# Reading an interface: a minibinder against a DUF424 domain-containing protein

The target, a DUF424 domain-containing protein: MSDDGFIARTIRYEGNLMVNICDEELLGKTVKDGALEMHISADYFGGENVNSEEALELIRRSQIVNLAGTRIVERTLEAKLASPLAVKKINSTFFLMIYKFNG

The starting minibinder, 82 residues long: GKEEEKRLVEEIEEKVEEGDKDKIKETLSLMVEAMNKIYSKELLEEVLELGAKLKEKFPDDEDVRMVTVMLENGFDMFFPKN

Predicted structure:
Amino acid sequence: MSDDGFIARTIRYEGNLMVNICDEELLGKTVKDGALEMHISADYFGGENVNSEEALELIRRSQIVNLAGTRIVERTLEAKLASPLAVKKINSTFFLMIYKFNG
Amino acid sequence: GKEEEKRLVEEIEEKVEEGDKDKIKETLSLMVEAMNKIYSKELLEEVLELGAKLKEKFPDDEDVRMVTVMLENGFDMFFPKN
């Protein structure tokens, strides 16, 4: 099923893991909503092809998470890794930013 | 709506101006919330300025540095320059 394909880019910064994940079909596209133009650039999101389980594990492990796309955001909410109240709707798709404080 | 977006920015501003070290996490959480909820370019620019101010007050705080980078990258994603 093609609904299980995502692109994930991981970056380590000062010992912390950041992950940017988008629905694979959105890579390189721009989604507009009024003045807001979410550009899903390969520089930011280009990386490895991953399935749902791999994407969710990266989200669980990462201190900084940026998600672009309806499919990845829905999978994240289904796994209870974020509140639906935090999701940003951009026209026909979603964006979600998560930052985890280490205590 | 727009009024809720303004209220969120005002709350962030109050906390940044207070400069309470014990409330850094709360302040940064509101800034991440702002990136998720605010659509106005002008209001998001204000959040970026407030992040820079918080970083001036607490330059050695790792979370402040990391969230500030997140805010800048998110803004550039939403309002790309060609």
């Amino acid at each position: 099923m093609s609904d299980d394909g995502f692109i994930a880019r991981t970056i380590r910064y000062e010992g912390n893991l950041m992950v940017n994940i988008c629905d694979e079909e959105l890579l390189g596209k721009t989604v507009k909503d009024g003045a807001l133009e979410m550009h899903i650039s390969a520089d930011y999101f280009g990386g490895e092809n991953v399935n749902s389980e791999e994407a969710l594990e990266l989200i669980r492990r990462s201190q900084i998470v940026n998600l672009a796309g309806t499919r990845i955001v829905e999978r994240t909410l289904e796994a209870k890794l974020a509140s639906p109240l935090a999701v940003k709707k951009i026209n026909s798709t979603f964006f979600l930013m998560i930052y985890k404080f280490n205590g | 709506g727009k009024e809720e977006e303004k209220r969120l920015v005002e709350e962030i501003e109050e906390k940044v101006e207070e400069g309470d070290k014990d409330k850094i996490k709360e302040t940064l959480s509101l800034m991440v919330e702002a990136m998720n909820k605010i659509y106005s370019k002008e209001l998001l620019e204000e959040v970026l300025e407030l992040g820079a101010k918080l970083k001036e007050k607490f330059p050695d705080d790792e979370d402040v540095r990391m969230v500030t980078v997140m805010l800048e990258n998110g803004f550039d994603m939403f309002f790309p320059k060609n």

The site is built largely from strands. It offers a nonpolar surface around target Ile64, Met97 and Tyr99, flanked by Phe101, and another patch formed by target Leu36, Met38, Lys88, Ile90 and Phe95. The binder covers these with its second and fourth helices and the loops that follow them.

Every structure here, and every verdict on whether binding rises, falls or holds, is computed rather than measured. Each mutant is made from the parent sequence, the best binder so far, and compared with it.

## Mutant 1: p.Tyr39Thr

What consequence does p.Tyr39Thr have for binding to the target?

Prediction: Binding becomes weaker.

Binder Tyr39, in the loop after helix 2, rests against target Lys88 and hydrogen-bonds to the backbone of target Lys89. Threonine does neither and touches target Leu36 instead, while binder Phe78 and Pro80 lose contacts with target Glu37. The cost may lie in this wider rearrangement as much as in the missing ring.

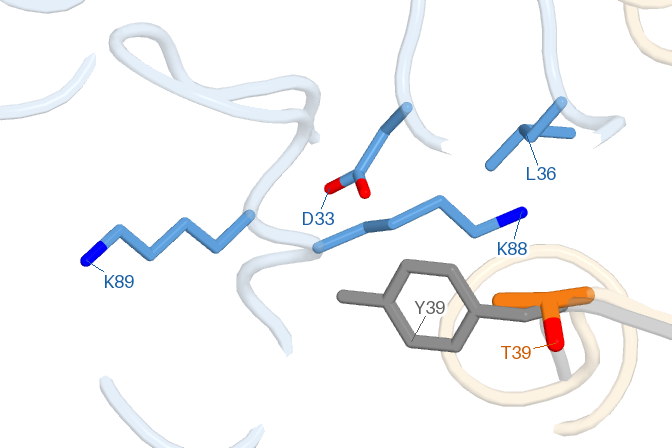
The p.Tyr39Thr edit, with the old side chain in gray, the new one in orange, and target Asp33, Leu36, Lys88 and Lys89 in blue. Throughout, dashed lines are the polar contacts of just the one model drawn; the description keeps to bonds found in a majority of the models.

## Mutant 2: p.Asp63Asn

What happens to binding in the p.Asp63Asn mutant?

Prediction: It likely stays put.

At this helix 4 position, asparagine keeps aspartate's hydrogen bond to target Tyr99 and its packing against target Tyr99 and Phe101. The negative charge therefore seems dispensable. A tie leaves the parent sequence unchanged.

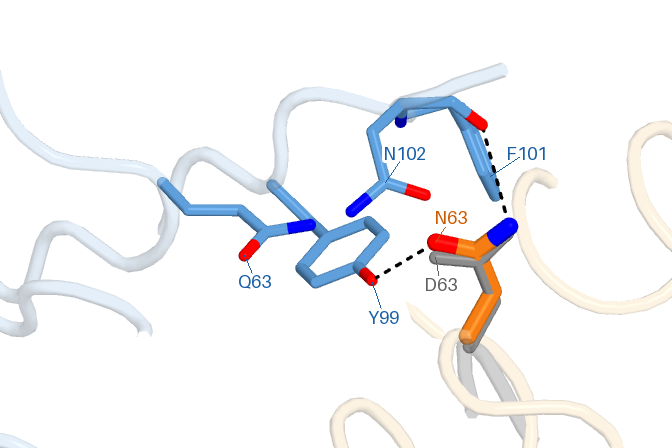
The p.Asp63Asn edit beside target Gln63, Tyr99, Phe101 and Asn102.

## Mutant 3: p.Tyr39Gln/p.Asn73Thr

True or false: would p.Tyr39Gln/p.Asn73Thr outperform the parent sequence?

Prediction: False, it would underperform.

Binder Gln39 trades the contacts with target Lys88 and Lys89 for one with target Leu36. On helix 4, binder Thr73 lies against target Tyr44, as asparagine does. The resemblance to mutant 1 casts suspicion on position 39, but the two edits are not separated.

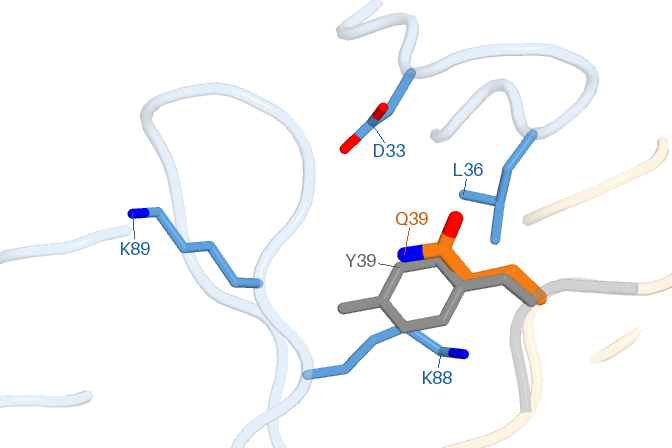
The p.Tyr39Gln edit near target Asp33, Leu36, Lys88 and Lys89.

## Mutant 4: p.Ile38Phe/p.Phe78Thr

Following p.Ile38Phe/p.Phe78Thr, how does the binder compare with the parent sequence?

Prediction: It binds less well.

Binder loop residue 38 bonds to target Lys88 through its backbone with either side chain. Binder Phe78, at the end of helix 4, nestles among target Leu36, Met38, Lys88, Ile90 and Phe95. The small, polar threonine reaches only Leu36 and loses a backbone hydrogen bond to target Glu37. Uncovering this patch is the likelier cause, though position 38 could contribute.

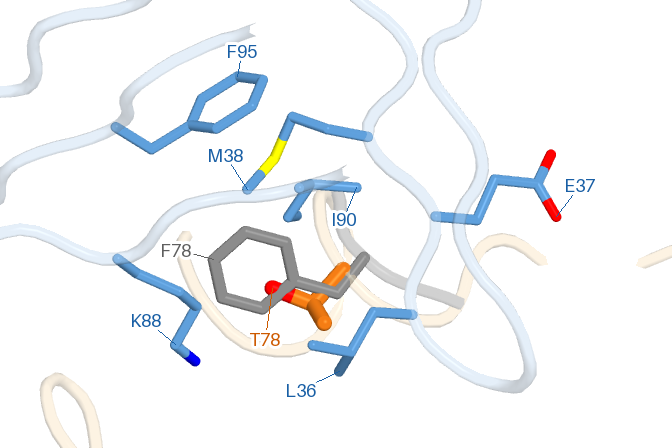
The p.Phe78Thr edit among target Leu36, Glu37, Met38, Lys88, Ile90 and Phe95.

## Mutant 5: p.Met70Phe

Should we expect p.Met70Phe to leave binding intact, or change it?

Prediction: Change it, for the better.

From helix 4, both side chains meet target Ile64, Met97, Ile98 and Tyr99. A flat, rigid ring may cover this nonpolar surface more snugly than flexible methionine. Nearby, binder Val32, Val69 and Asn73 gain contacts with target Tyr99, Ile64 and Met18, respectively, although some other contacts lapse. The edit joins the parent sequence.

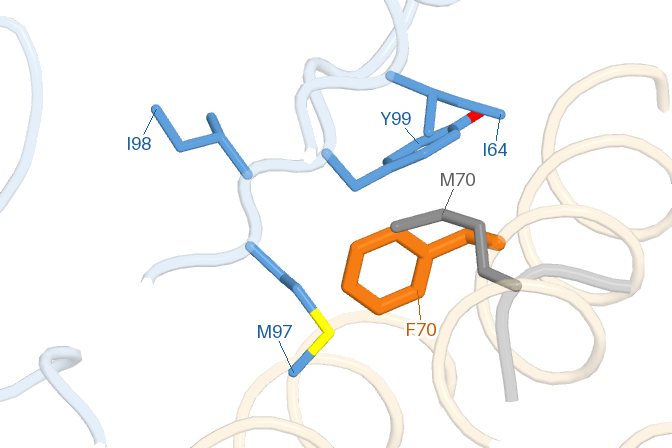
The p.Met70Phe edit against target Ile64, Met97, Ile98 and Tyr99.

## Mutant 6: p.Tyr39Met/p.Met66Glu

Can you tell whether p.Tyr39Met/p.Met66Glu damages the interface?

Prediction: Yes, binding likely suffers.

Binder Met39 retains target Leu36 but lets go of Lys88 and Lys89. On helix 4, Met66 packs against target Tyr13, Asn16, Gln63 and Tyr99; glutamate still touches both tyrosines and hydrogen-bonds to target Asn16, Gln63, Tyr99 and Asn102. Those bonds may not repay the cost of stripping water from a charge, but either edit could be responsible.

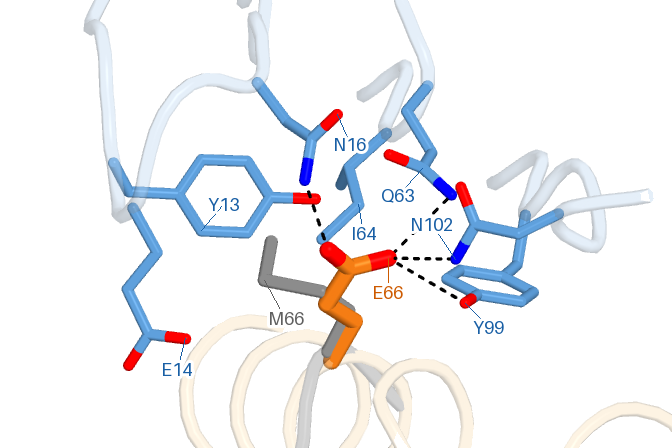
The p.Met66Glu edit near target Tyr13, Asn16, Gln63, Tyr99 and Asn102.

## Mutant 7: p.Asn36Leu/p.Glu62Ser

What consequence does p.Asn36Leu/p.Glu62Ser have for binding?

Prediction: Binding weakens.

Binder Asn36, on helix 2, touches target Ala86 and hydrogen-bonds to the backbone of target Met97. Leucine can lean on Met97, but its side chain cannot make that bond. On helix 4, shortening Glu62 to serine removes a hydrogen bond to target Asn16. Either lost bond could matter.

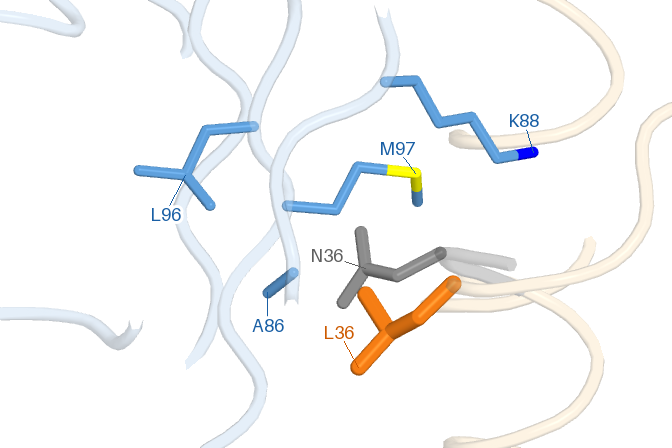
The p.Asn36Leu edit beside target Ala86, Lys88, Leu96 and Met97.

## Mutant 8: p.Phe70Met/p.Asn73Ile

What happens to binding in the p.Phe70Met/p.Asn73Ile mutant?

Prediction: It likely goes down.

Binder Met70 meets the same residues as the ring, but the contacts that binder Val32 and Val69 gain in mutant 5 disappear. Binder Ile73 rests on target Tyr44, giving up a backbone hydrogen bond to it and a contact with target Met18. Undoing a favorable edit plausibly hurts, while isoleucine's share is unknown.

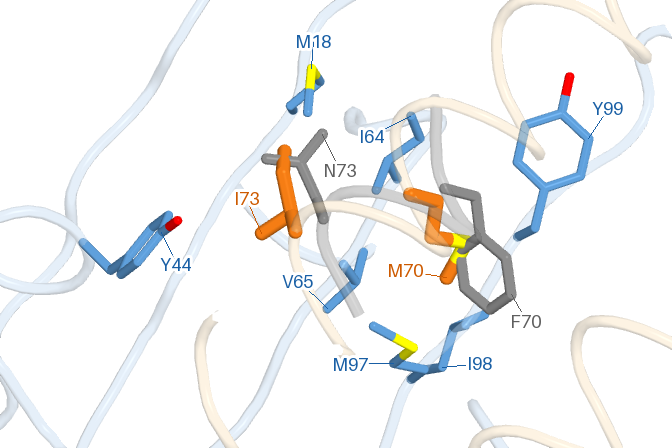
The p.Phe70Met/p.Asn73Ile edits with target Met18, Tyr44, Ile64, Met97 and Tyr99.

## Mutant 9: p.Asn36Gln

True or false: would p.Asn36Gln outperform the parent sequence?

Prediction: True, it would bind better.

Glutamine preserves the amide, the contact with target Ala86 and the hydrogen bond to the backbone of target Met97. The contacts alone do not explain the gain, though an extra methylene might let that bond form with less strain. Gln36 is carried forward alongside Phe70.

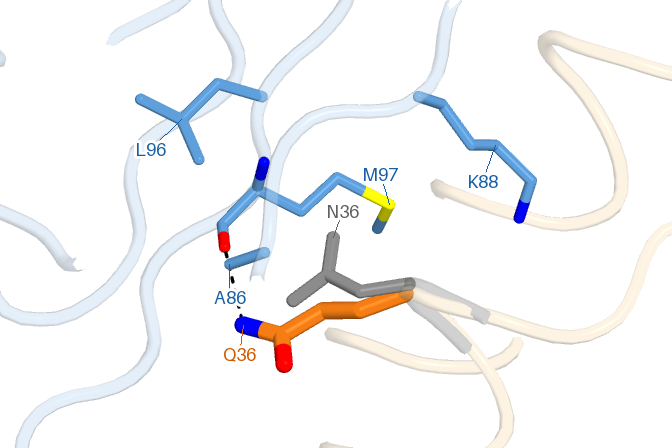
The p.Asn36Gln edit beside target Ala86, Lys88, Leu96 and Met97.

## Mutant 10: p.Lys25Leu/p.Phe78Pro

Following p.Lys25Leu/p.Phe78Pro, how does the binder compare with the parent sequence?

Prediction: It binds far worse.

In the parent sequence, Lys25 on helix 2 lies against target Phe101, and Phe78 covers the patch around target Ile90 and Phe95. The mutant cannot be placed reliably on the target, so its contacts are unknown. Proline removes the aromatic ring and may distort the end of helix 4, though the edit at position 25 cannot be cleared.

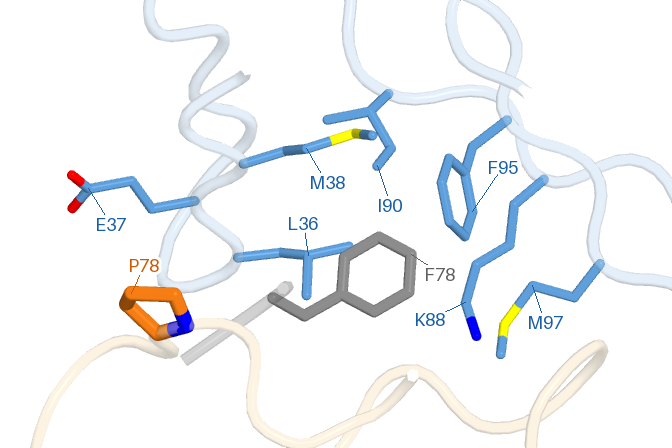
The p.Phe78Pro edit, with the mutant overlaid on the parent sequence's pose, near target Leu36, Met38, Ile90 and Phe95.

## Mutant 11: p.Phe70Arg

Should we expect p.Phe70Arg to leave binding intact, or change it?

Prediction: Change it, much for the worse.

Arginine still reaches target Ile64 and Met97 but loses target Tyr99, and binder Val32 and Val69 also shed contacts. A long, positively charged side chain probably fits poorly against this largely nonpolar surface.

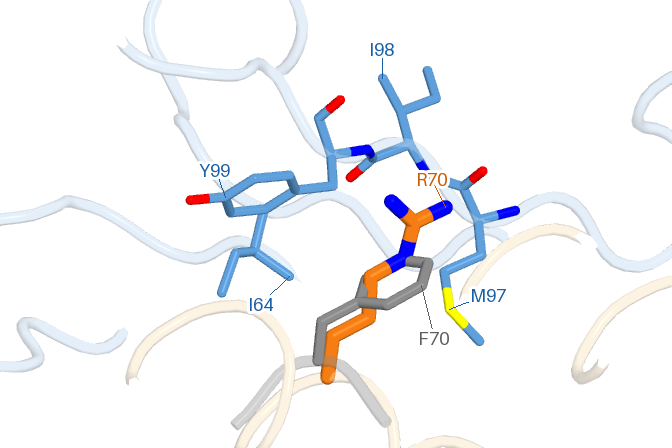
The p.Phe70Arg edit against target Ile64, Met97, Ile98 and Tyr99.

## Mutant 12: p.Ser40Asp

Can you tell whether p.Ser40Asp damages the interface?

Prediction: No, binding likely holds.

Neither serine nor aspartate at this binder loop position makes a lasting contact with the target, which presumably explains why the added charge is tolerated. The parent sequence keeps serine.

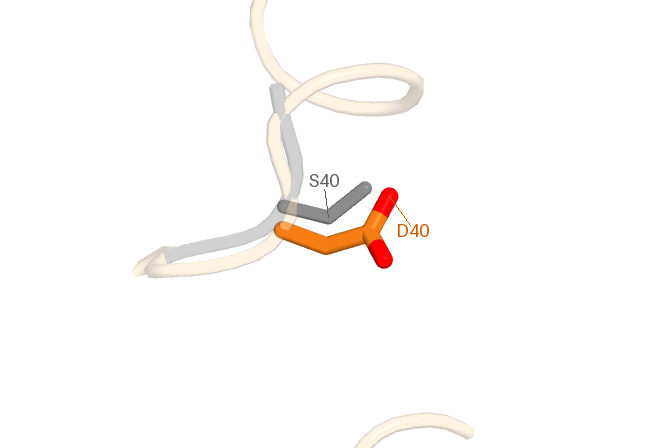
The p.Ser40Asp edit, with no target residue close enough to be drawn.

## Mutant 13: p.Gly74Ala/p.Asp76His

What consequence does p.Gly74Ala/p.Asp76His have for binding?

Prediction: Binding becomes weaker.

Both edits sit on helix 4. Gly74 only grazes target Met97, whereas alanine presses against it; residue 76 just brushes target Tyr44 either way. Meanwhile, binder Met35 loses target Met97 and binder Phe78 loses target Leu36. The added methyl may crowd its neighbors, but its effect is not separated from that of histidine.

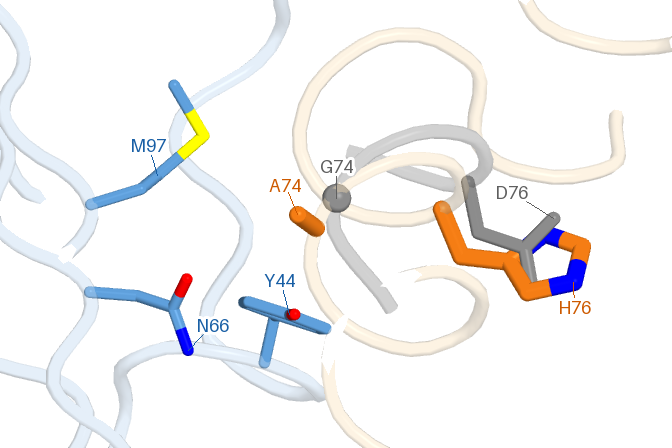
The p.Gly74Ala/p.Asp76His edits near target Tyr44, Asn66 and Met97.

## Mutant 14: p.Val69Ile

What happens to binding in the p.Val69Ile mutant?

Prediction: It likely stays about the same.

Binder Val69, on helix 4, touches target Tyr13 and Ile64, while isoleucine keeps only Tyr13. Both side chains are branched and nonpolar, and the site appears to accept either. Valine stays.

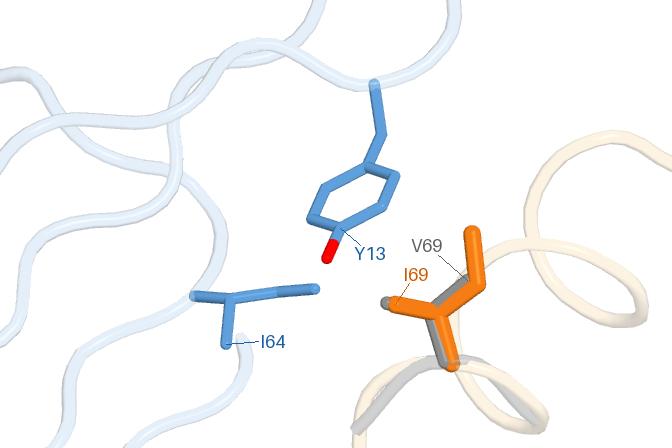
The p.Val69Ile edit beside target Tyr13 and Ile64.

## Mutant 15: p.Phe70Asp

True or false: would p.Phe70Asp outperform the parent sequence?

Prediction: False, the two would roughly tie.

Aspartate keeps target Ile64 and Met97, loses target Tyr99 and adds a hydrogen bond to target Asn66. Binder Val32 and Met66 pick up contacts with target Met97 and Ile64, respectively. A charge here would ordinarily look costly, but the new bond and the repacking around a short side chain may compensate. Phe70 remains in the parent sequence.

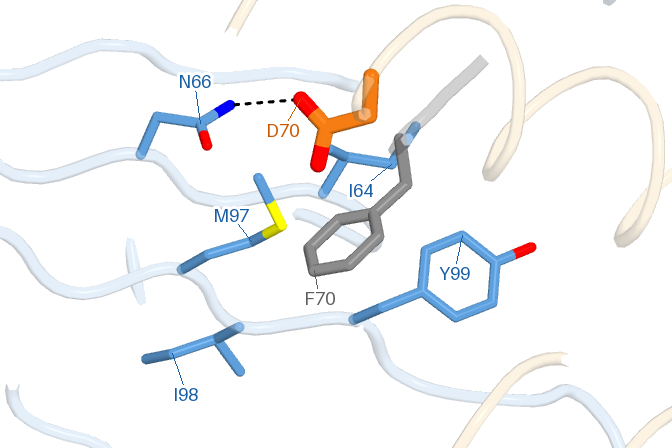
The p.Phe70Asp edit with target Ile64, Asn66, Met97, Ile98 and Tyr99.

## Mutant 16: p.Phe70Trp

Following p.Phe70Trp, how does the binder compare with the parent sequence?

Prediction: It binds far worse.

Tryptophan retains phenylalanine's partners, adds target Ile98 and hydrogen-bonds to target Asn66, so its own contacts do not explain the drop. Elsewhere, binder Ser29, Val32 and Asp63 lose contacts, but the same losses accompany the tie in mutant 15. Perhaps the larger ring is too bulky to sit here without strain.

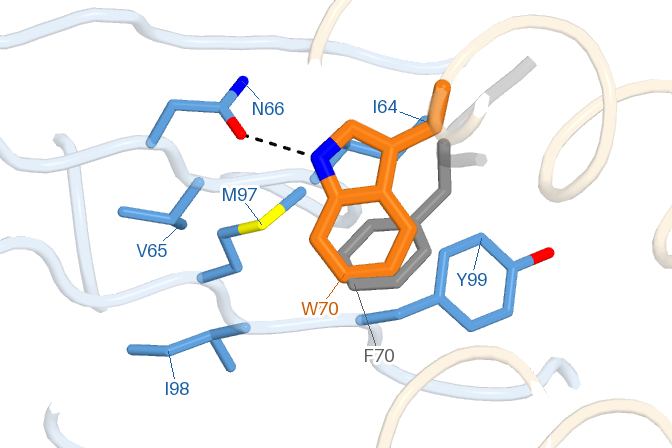
The p.Phe70Trp edit with target Ile64, Asn66, Met97, Ile98 and Tyr99.

## Mutant 17: p.Tyr39Ser/p.Asn73Thr

Should we expect p.Tyr39Ser/p.Asn73Thr to leave binding intact, or change it?

Prediction: Change it, for the better.

Binder Ser39 only skims target Leu36 and Lys88 and loses the bond to target Lys89. Binder Thr73 keeps target Met18 and adds target Tyr44. Further along, binder Asp76 hydrogen-bonds to that tyrosine, and binder Met77 and Pro80 engage target His39.

Closer seating of helix 4 may outweigh the lost loop contacts. Yet mutant 3 also carries Thr73, with Gln39 and an earlier parent sequence, and fares worse, so neither edit earns the credit alone. Both are carried forward.

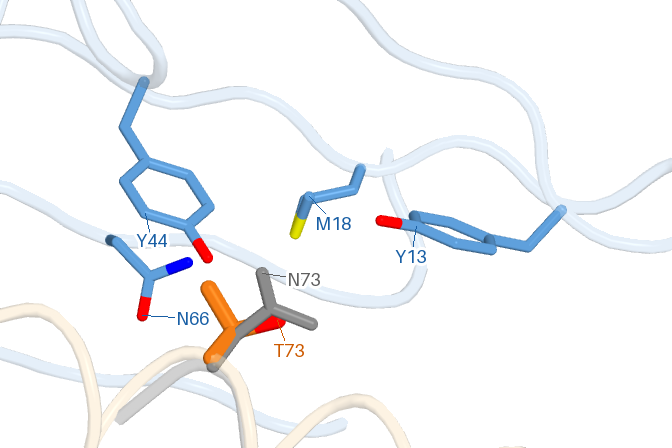
The p.Asn73Thr edit near target Tyr13, Met18, Tyr44 and Asn66.

## Mutant 18: p.Phe78Ala

Can you tell whether p.Phe78Ala damages the interface?

Prediction: Yes, binding likely suffers.

The ring contacts target Leu36, Glu37, Met38, Lys88, Ile90 and Phe95, whereas alanine scarcely reaches Glu37. Binder Met77 also loses its backbone hydrogen bond with target His39. This single edit supports what mutants 4 and 10 only suggest: the patch favors a large nonpolar side chain.

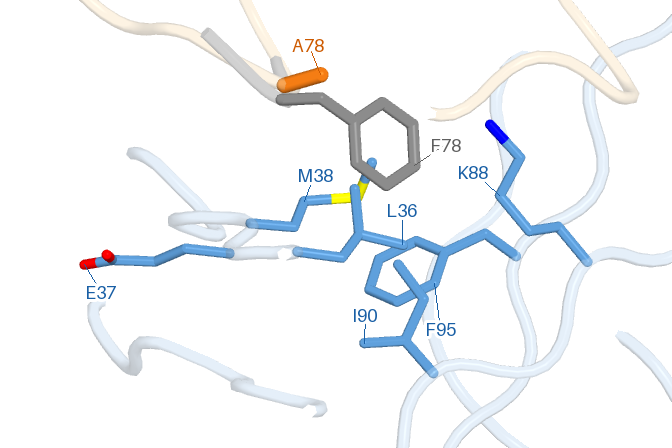
The p.Phe78Ala edit among target Leu36, Glu37, Met38, Lys88, Ile90 and Phe95.

## Mutant 19: p.Ser29Leu

What consequence does p.Ser29Leu have for binding?

Prediction: Essentially none; binding is about the same.

Serine and leucine at this helix 2 position both rest against target Phe101. Extra nonpolar bulk beside this target loop seems to add little, even though binder Asp63 gains packing with target Tyr99. The edit is not kept.

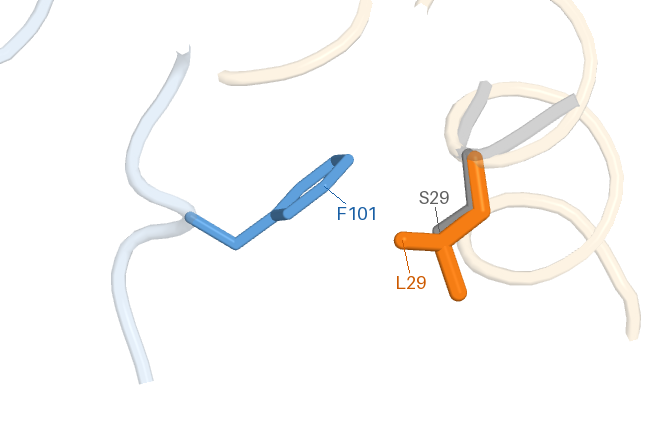
The p.Ser29Leu edit beside target Phe101.

## What does this target want from a binder?

The best design overall carries p.Asn36Gln/p.Tyr39Ser/p.Met70Phe/p.Asn73Thr. It is predicted to bind far better than the starting design, and its interface is modelled with confidence.

Its sequence: GKEEEKRLVEEIEEKVEEGDKDKIKETLSLMVEAMQKISSKELLEEVLELGAKLKEKFPDDEDVRMVTVFLETGFDMFFPKN

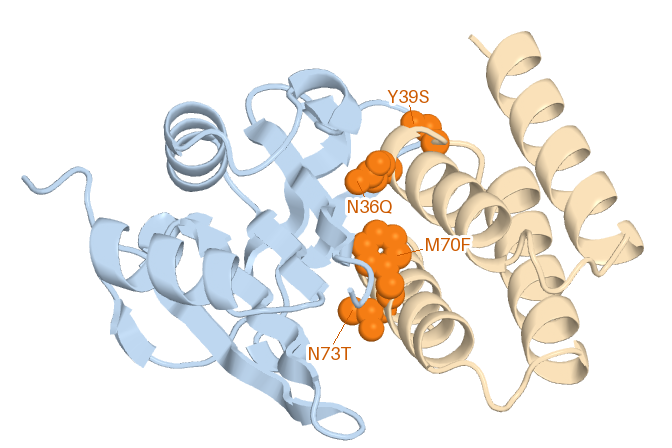
The final complex, with the target in pale blue, the binder in pale orange, and side chains that differ from the start as orange spheres.

The predictions favor two phenylalanine anchors on binder helix 4: Phe70 over target Ile64, Met97 and Tyr99, and Phe78 in the patch around target Leu36, Ile90 and Phe95. Aspartate, bonded to target Asn66, is a comparable alternative at binder position 70. On helix 2, they favor an amide at position 36 that reaches the backbone of target Met97, with glutamine ahead of asparagine. Binder Ser39 and Thr73 are favored as a pair, while positions 29, 40, 63 and 69 tolerate the edits tried.

The predictions argue against arginine or tryptophan at binder position 70, against shrinking Phe78, and against threonine at position 39. With less certainty, because these edits come in pairs, they also discourage removing the hydrogen bonds at binder positions 36 and 62, placing a charge at 66, or adding bulk at 74. Throughout, they appear to reward a side chain that fits its place over one that merely touches more of the target.